Side-chain changes in a minibinder against a Cyanophyceae mobile element protein

The starting design was a 66-residue minibinder that set three helices and their adjoining loops against a mobile element protein from Cyanophyceae.

Target sequence: MLLQSGNFRLKGKKALLNQAEIPVVTVMDVTETPIERPKKKQKDFLGGKRGYHTLKSQLVADQNTEEIICVFCGKGRGHDFSLFKKSLVLFHPLTTSIEDSNYQGIAAYHSNSYTPKKKSKNRKLTELEKEYNKALAKERIIIEHINRKLKTFKILSCKYRNRRRRYSLRFNLLAAIYNCELGIGIAAS

Starting design: QHIHFNINLNMSKEEMIEAYKKLAEALGGGPEETLEGFLSYDFDDEDDRKGLVEILERMQRLVNAQ

Modelled complex:
Amino acid sequence: MLLQSGNFRLKGKKALLNQAEIPVVTVMDVTETPIERPKKKQKDFLGGKRGYHTLKSQLVADQNTEEIICVFCGKGRGHDFSLFKKSLVLFHPLTTSIEDSNYQGIAAYHSNSYTPKKKSKNRKLTELEKEYNKALAKERIIIEHINRKLKTFKILSCKYRNRRRRYSLRFNLLAAIYNCELGIGIAAS
Amino acid sequence: QHIHFNINLNMSKEEMIEAYKKLAEALGGGPEETLEGFLSYDFDDEDDRKGLVEILERMQRLVNAQ
Repeated sequence: MLLQSGNFRLKGKKALLNQAEIPVVTVMDVTETPIERPKKKQKDFLGGKRGYHTLKSQLVADQNTEEIICVFCGKGRGHDFSLFKKSLVLFHPLTTSIEDSNYQGIAAYHSNSYTPKKKSKNRKLTELEKEYNKALAKERIIIEHINRKLKTFKILSCKYRNRRRRYSLRFNLLAAIYNCELGIGIAAS
Repeated sequence: QHIHFNINLNMSKEEMIEAYKKLAEALGGGPEETLEGFLSYDFDDEDDRKGLVEILERMQRLVNAQ
């Protein structure tokens, strides 16, 4: 039975536009991985609150299946929304996308998108906005599940050596293993 | 089809790559980028080798659970 449908690869960002396979709801998130201090262009890798050098990994997942559809990695300094623009990810108009508040401006690229409501210095959230934020957080819970499972790979939870410049290839491999575990049902139990 | 490699930290680079290729093929082997991800590790680095062993063990478990 060598012709079983294989899942040992990501579908890729083009699958988001494939009419036969468009997801109903996607979740998008960016994680940071610490790296060793780069020899060149150190400022391009500064991220996080404490000035650690990092790489950023954007993932897009199907909310219903928990499958990772595509990933894109970049330097730690840039804003998450800048990484999204560089990734050239496009969503089908019928797909709902759910992001965190770091994706300000995404509605110009995908109108069927949802980000949390933010309070300001002079304005508290209304009760309706609080309820909306709670509902949105529930829809994003799969990101925590995905990240926890990816971090069971010891290589992702340790400091990445900056001498290895193919981090995106590594992240892609581990995401493919995660998806395959879903497809066989081992990861789901 | 049964696949059983004796996956451990003493495997040579060539043995790890052979195991990876057979396990990946049994999982429905994807495009070159998944192989490039495996090959991007430093096979002489102790932490990378532990990660490669973990990857191979998880892949073998998947193949044998099918």

Binder helix 1 gathered around Phe8, in a loop near the target's N-terminus. Helix 2 lay along target Arg166, Leu169, Arg170 and Leu173, while helix 3 covered target Phe153 and the helical face running from Leu174 to Ile184. All structures and effects described here were predicted by computation, and none was measured in an experiment. Each mutant was compared with the baseline, meaning the best design up to that point.

1. Gln66→Met, at the binder's C-terminus, left computed binding about level, and the baseline stood. Methionine rested against target Ile184 just as glutamine had, so a more hydrophobic side chain at the end of the chain found no new partner.

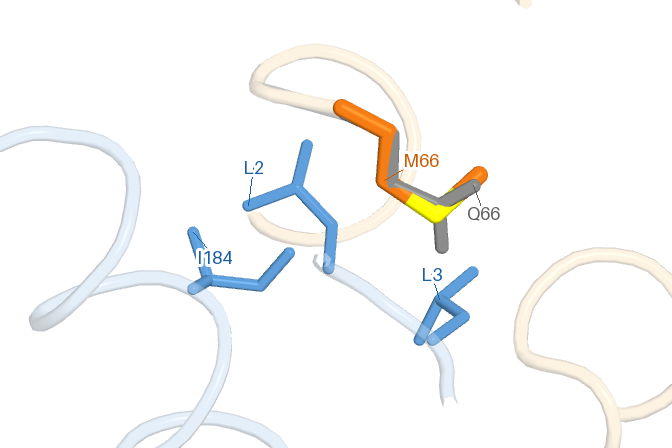
Gln66→Met with target Leu2, Leu3 and Ile184, showing the old side chain in gray, the new one in orange and target residues in blue. These views use one predicted model apiece and draw its polar contacts as dashes; the text counts only contacts that most of the models share.

2. Phe38→Ile, in helix 2, scored below the baseline and was dropped. The phenylalanine ring had lain against target Leu173, which isoleucine only grazed. The shorter, branched side chain was still hydrophobic but probably lacked the reach to cover that leucine.

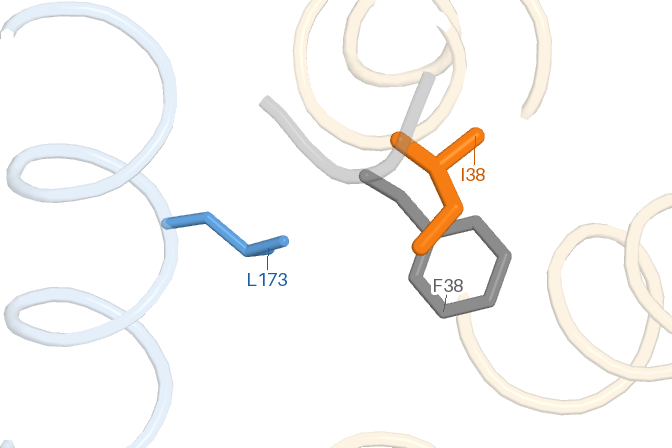
Phe38→Ile beside target Leu173.

3. With Leu62→His, in helix 3, computed binding went down, so leucine stayed. Histidine kept the contacts with target Cys180, Glu181 and Ile184 and added a hydrogen bond to the Cys180 backbone, but binder Met59 came away from target Ile177. The new bond apparently did not make up for placing a flat, polar ring on a largely nonpolar patch.

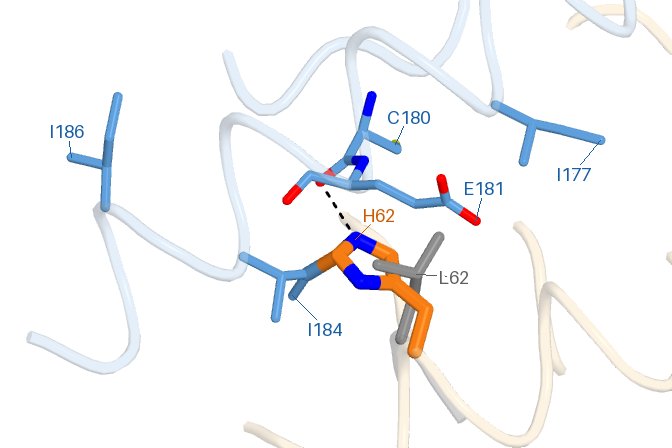
Leu62→His among target Ile177, Cys180, Glu181, Ile184 and Ile186.

4. Arg58→Phe, also in helix 3, scored about the same as the baseline and was not kept. Arginine had hydrogen-bonded to target Thr152, leaned on Phe153 and formed a salt bridge with Glu181. Phenylalanine simply packed against target Phe153, Ile177 and Glu181, while binder Ile55 and Met59 lost touch with Ile177. The ring's packing may have roughly repaid what was lost.

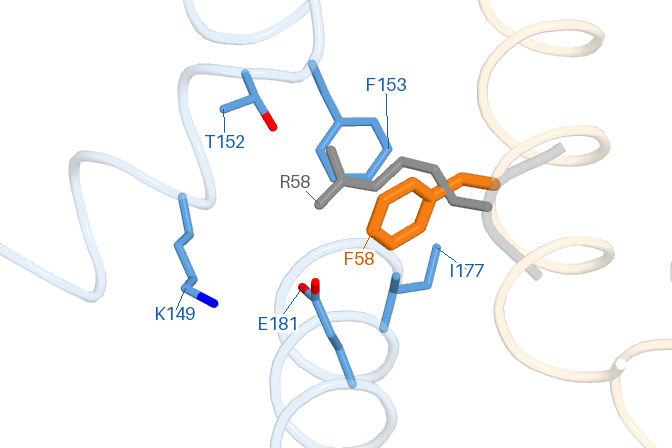
Arg58→Phe with target Lys149, Thr152, Phe153, Ile177 and Glu181.

5. Tyr20→Leu, in helix 1, lowered computed binding and was set aside. Tyrosine had spanned target Phe8 and Leu173, whereas leucine made no lasting contact with the target. A salt bridge appeared between binder Asp42 and target Arg161, but it seems not to have replaced the coverage given by the longer aromatic side chain.

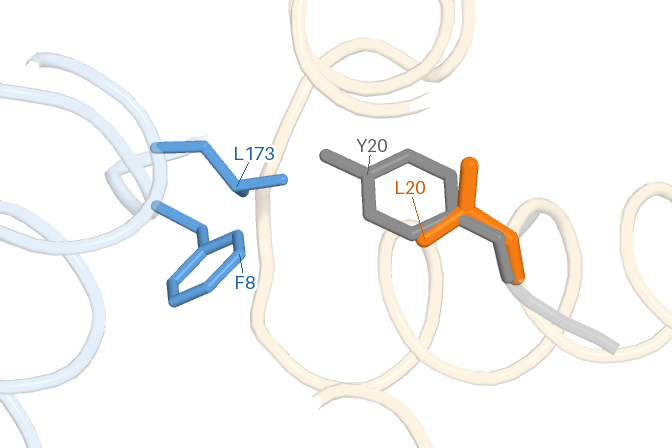
Tyr20→Leu near target Phe8 and Leu173.

6. Ala24→Ile, a turn further along helix 1, made little difference to computed binding, and alanine remained. Both residues touched target Phe8, but in the mutant binder Tyr20 no longer met target Leu173. The position appeared to accept extra bulk without profiting from it.

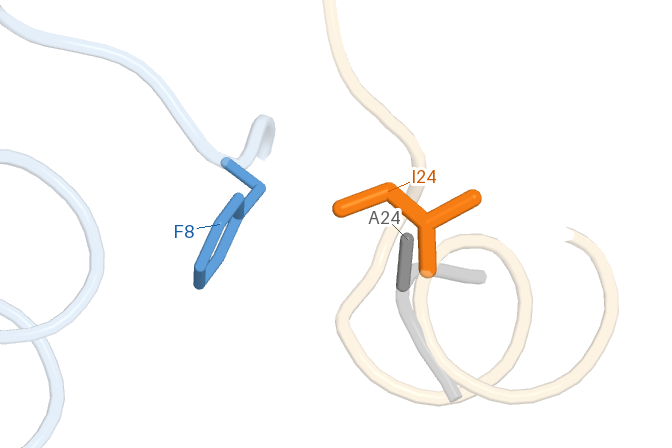
Ala24→Ile next to target Phe8.

7. Asp42→Glu, in the loop after helix 2, scored above the baseline and was carried forward. Either acid only brushed target Arg170, so the contacts did not explain the gain. One possibility is that the longer side chain placed its negative charge more favorably near this arginine-rich stretch of the target.

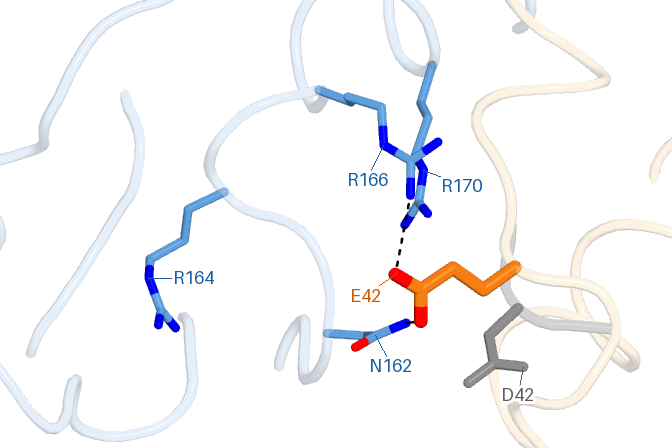
Asp42→Glu with target Asn162, Arg164, Arg166 and Arg170.

8. Computed binding held roughly steady with Glu54→Ile, in helix 3, and the change was not adopted. Isoleucine stayed against target Phe153 but could not make glutamate's hydrogen bond to the backbone of target Lys154. Binder Thr34 also lost contact with target Arg9. Either these interactions contributed little, or a more hydrophobic neighbor for Phe153 offset their loss.

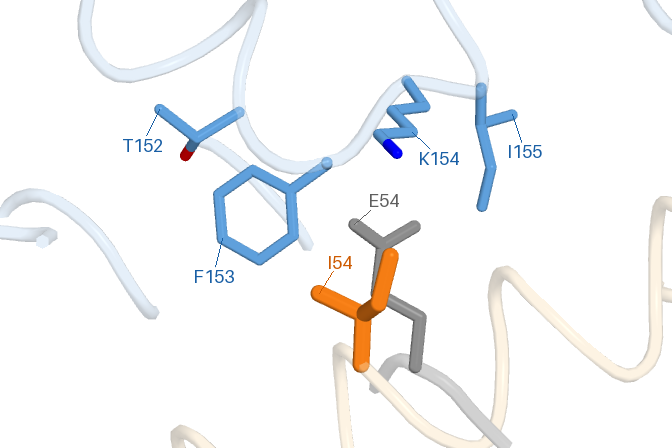
Glu54→Ile alongside target Thr152, Phe153, Lys154 and Ile155.

9. Leu62→Ala, in helix 3, scored far below the baseline and was rejected. Leucine had covered target Cys180, Glu181 and Ile184. The mutant could not be placed reliably on the target, so its contacts were unknown, but a lone methyl group was presumably too small to anchor this end of the helix.

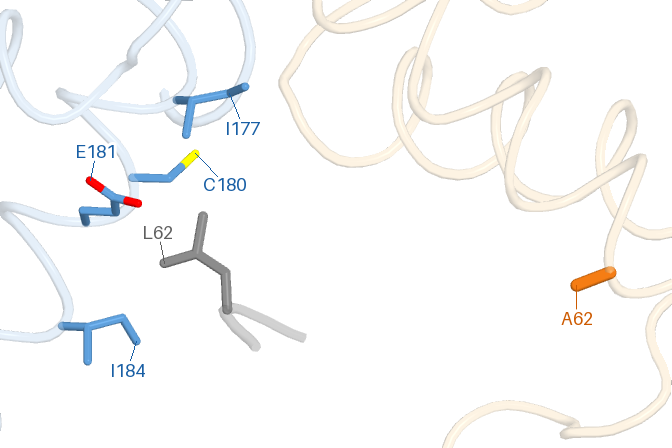
Leu62→Ala laid onto the earlier design's pose, with target Ile177, Cys180, Glu181 and Ile184.

10. Thr34→Ile, in helix 2, brought computed binding down, and threonine was retained. In the current baseline, threonine nestled among target Phe8, Arg9 and Leu173. Isoleucine lost that seat and merely skimmed target Arg170, while binder Tyr41 separated from target Ile155. Added bulk, loss of the hydroxyl or both could have been responsible.

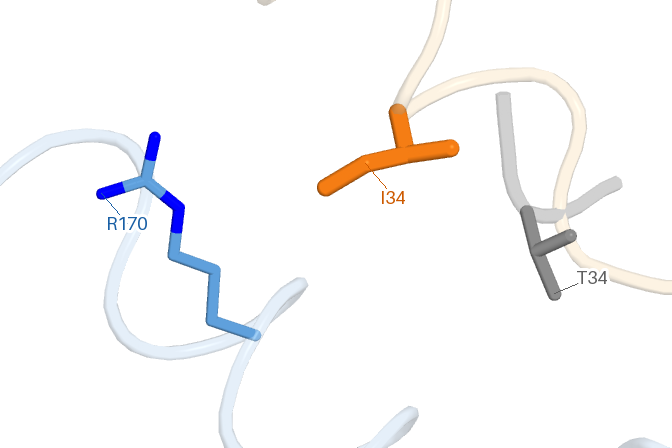
Thr34→Ile near target Arg170, with the old binder laid onto the new pose.

11. Thr34→Val scored below the baseline and was also discarded. Valine kept only the contact with target Leu173, and the binder shifted. Its Tyr20 left target Phe8, and its Ser40 lost both the packing against target Arg166 and a backbone hydrogen bond to Arg170, although binder Asp48 gained packing against that arginine. Because valine is nearly threonine's size, the two mutants together suggested that the hydroxyl mattered.

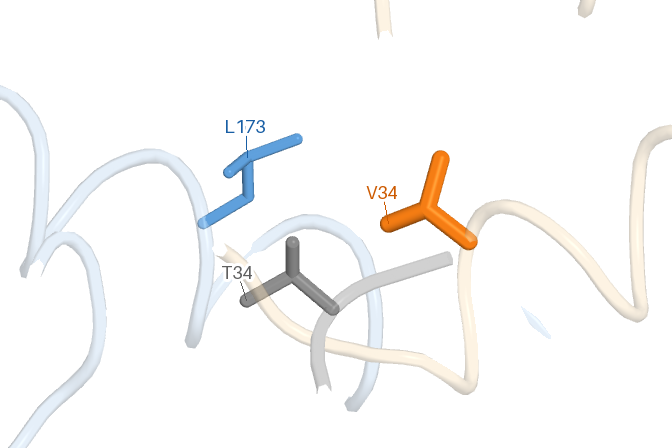
Thr34→Val beside target Leu173, with the old binder laid onto the new pose.

12. With Met59→Tyr, in helix 3, computed binding fell sharply, and the baseline was unchanged. Methionine had touched both target Phe8 and Ile177, linking the N-terminal loop with the helical face. No dependable bound arrangement emerged for the mutant. A rigid ring with a polar tip may not have fitted a space that flexible methionine could follow.

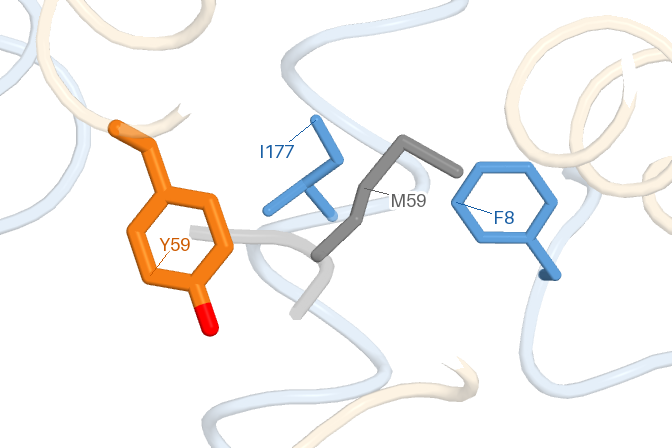
Met59→Tyr laid onto the earlier design's pose, with target Phe8 and Ile177.

13. Asp45→Gly, in the loop before helix 3, scored on a par with the baseline and was not taken forward. Aspartate had paired with target Arg161 in the starting design, but it held no persistent target contact in this baseline, and neither did glycine. Removing the side chain therefore seemed to cost little.

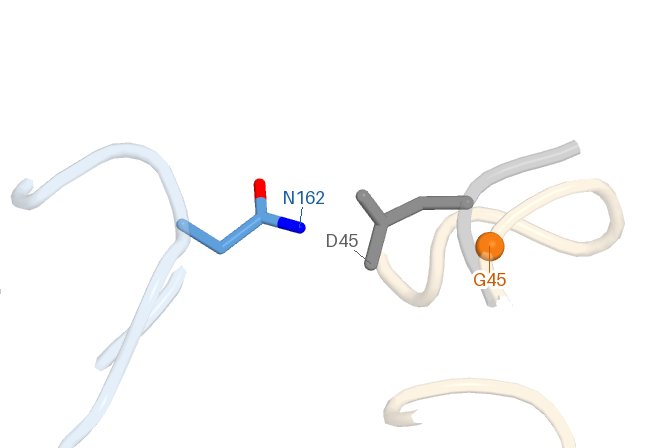
Asp45→Gly near target Asn162.

14. Ser40→Tyr, in helix 2, ended far below the baseline, so serine stayed. Serine had sat against target Arg166 and made a backbone hydrogen bond to Arg170. Tyrosine made only glancing contact with target Arg166 and Leu169, and renewed contact between binder Pro31 and target Arg9 did not compensate. The large ring probably kept this part of the helix from approaching closely.

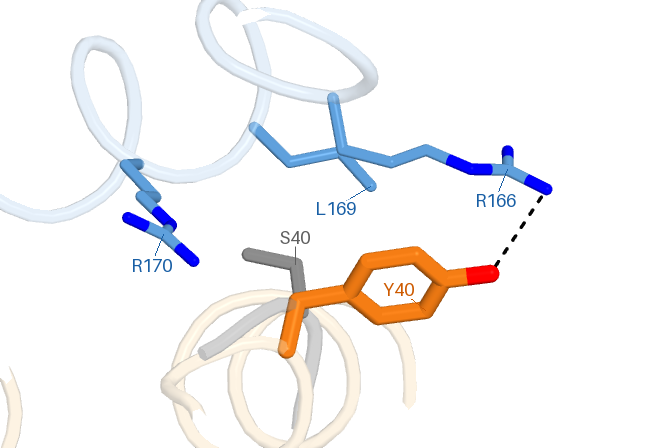
Ser40→Tyr with target Arg166, Leu169 and Arg170.

15. Pro31→Ser, in the loop before helix 2, raised computed binding and joined Glu42 in the baseline. Proline had lacked a stable target contact in the preceding baseline, whereas serine hydrogen-bonded to the backbone of target Phe8 and lay against Arg9. Binder Gly29 gained a backbone-to-backbone hydrogen bond with Phe8, and binder Glu42 met target Arg166. Replacing the constrained proline with a small polar residue plausibly let the two loops settle together.

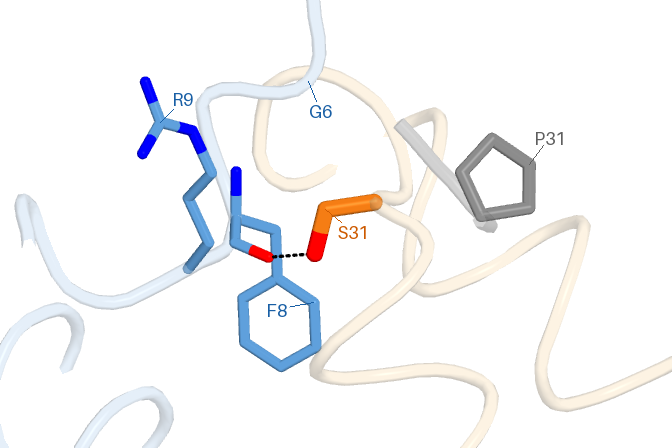
Pro31→Ser with target Gly6, Phe8 and Arg9, the old binder laid onto the new pose.

16. Leu62→Ala, repeated on the baseline carrying Ser31, sent computed binding steeply down and was again rejected. Without leucine against target Cys180, Glu181 and Ile184, there was once more no trustworthy placement of the binder. The added hydrogen bonds at the target's N-terminal loop apparently could not stand in for this packing.

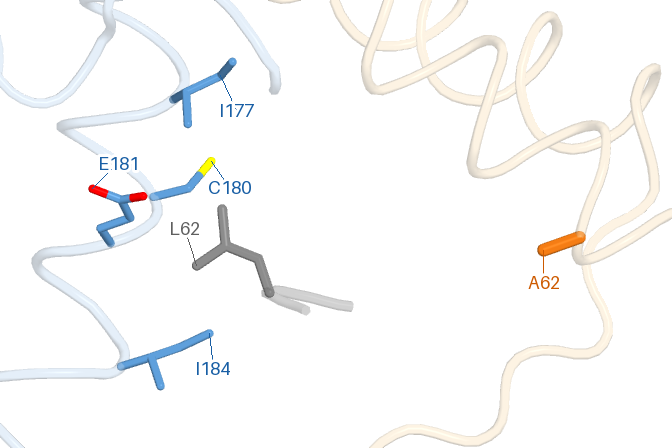
Leu62→Ala superimposed on the earlier design's pose, beside target Ile177, Cys180, Glu181 and Ile184.

17. Ile55→Arg, in helix 3, scored far below the baseline and went no further. Isoleucine had fitted against target Leu173, Leu174 and Ile177, and arginine kept only the latter two. Binder Gly29, Ser31 and Thr34 all lost their hydrogen bonds to the target Phe8 backbone, though binder Gly30 gained one to target Arg9. A long, charged side chain in this hydrophobic patch was probably costly to bury and may have unsettled the loop pairing.

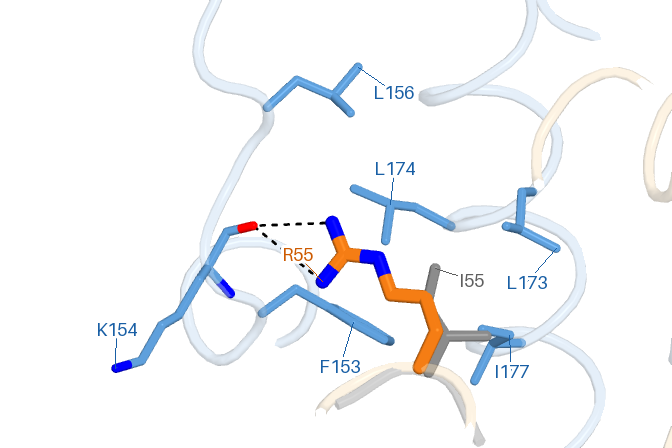
Ile55→Arg among target Phe153, Leu173, Leu174 and Ile177.

18. With Tyr41→Phe, just after helix 2, computed binding went up, and the mutant became the baseline. Both rings lay against target Ile155 and Arg170. Elsewhere, binder Glu54 gained packing against target Lys154, and binder Ser40 lost a hydrogen bond to target Arg170. These contacts offered no clear explanation, though removing the hydroxyl may have spared the cost of partly burying a polar group.

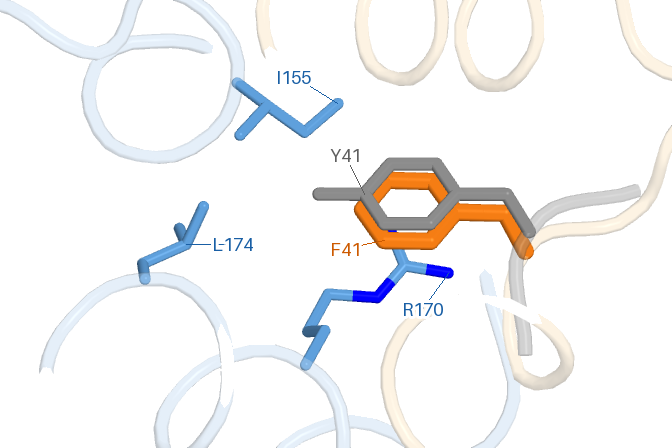
Tyr41→Phe with target Ile155, Arg170 and Leu174.

The best design overall combined Pro31→Ser, Tyr41→Phe and Asp42→Glu. Its computed binding was far above that of the starting design, and its interface was predicted with confidence.

Final design: QHIHFNINLNMSKEEMIEAYKKLAEALGGGSEETLEGFLSFEFDDEDDRKGLVEILERMQRLVNAQ

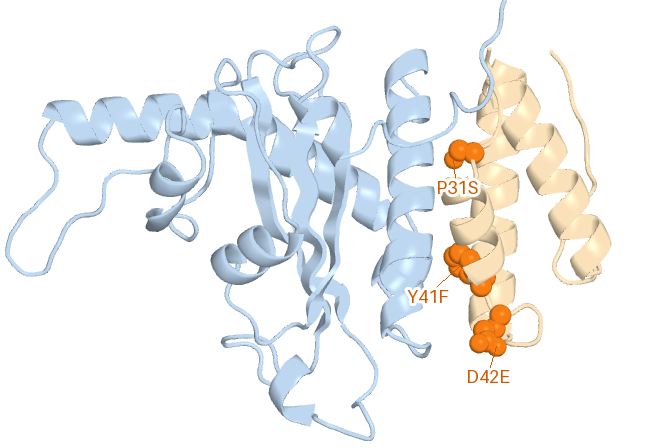
The whole final complex, with the target in pale blue, the binder in pale orange and the side chains that differ from the start as orange spheres.

The predictions favored a binder that met this target's helical face with well-fitted hydrophobic side chains. On helix 3, Ile55 covered target Leu173, Leu174 and Ile177, Met59 bridged target Phe8 and Ile177, and Leu62 occupied the patch around target Cys180 and Ile184. Aromatic rings did better than shorter aliphatic residues at binder positions 20 and 38, near target Phe8 and Leu173, and phenylalanine was preferred to tyrosine at position 41.

Where the chains came close, the predictions favored small polar residues: binder Ser31, Thr34 and Ser40. In the final model, binder Gly28 to Gly30 paired with the backbone of target Gly6 to Phe8, and binder Thr34 also hydrogen-bonded to the Phe8 backbone. Binder acids faced target Arg161, Arg166 and Arg170, with glutamate preferred at position 42, where it ended up in a salt bridge with Arg166.

The changes to avoid most, by these predictions, were arginine at binder position 55, tyrosine at 40 or 59, and alanine at 62. Histidine at 62 and isoleucine or valine at 34 were also unfavorable. Positions 24, 45, 54, 58 and 66 each tolerated the one substitution tried, with no clear gain in computed binding.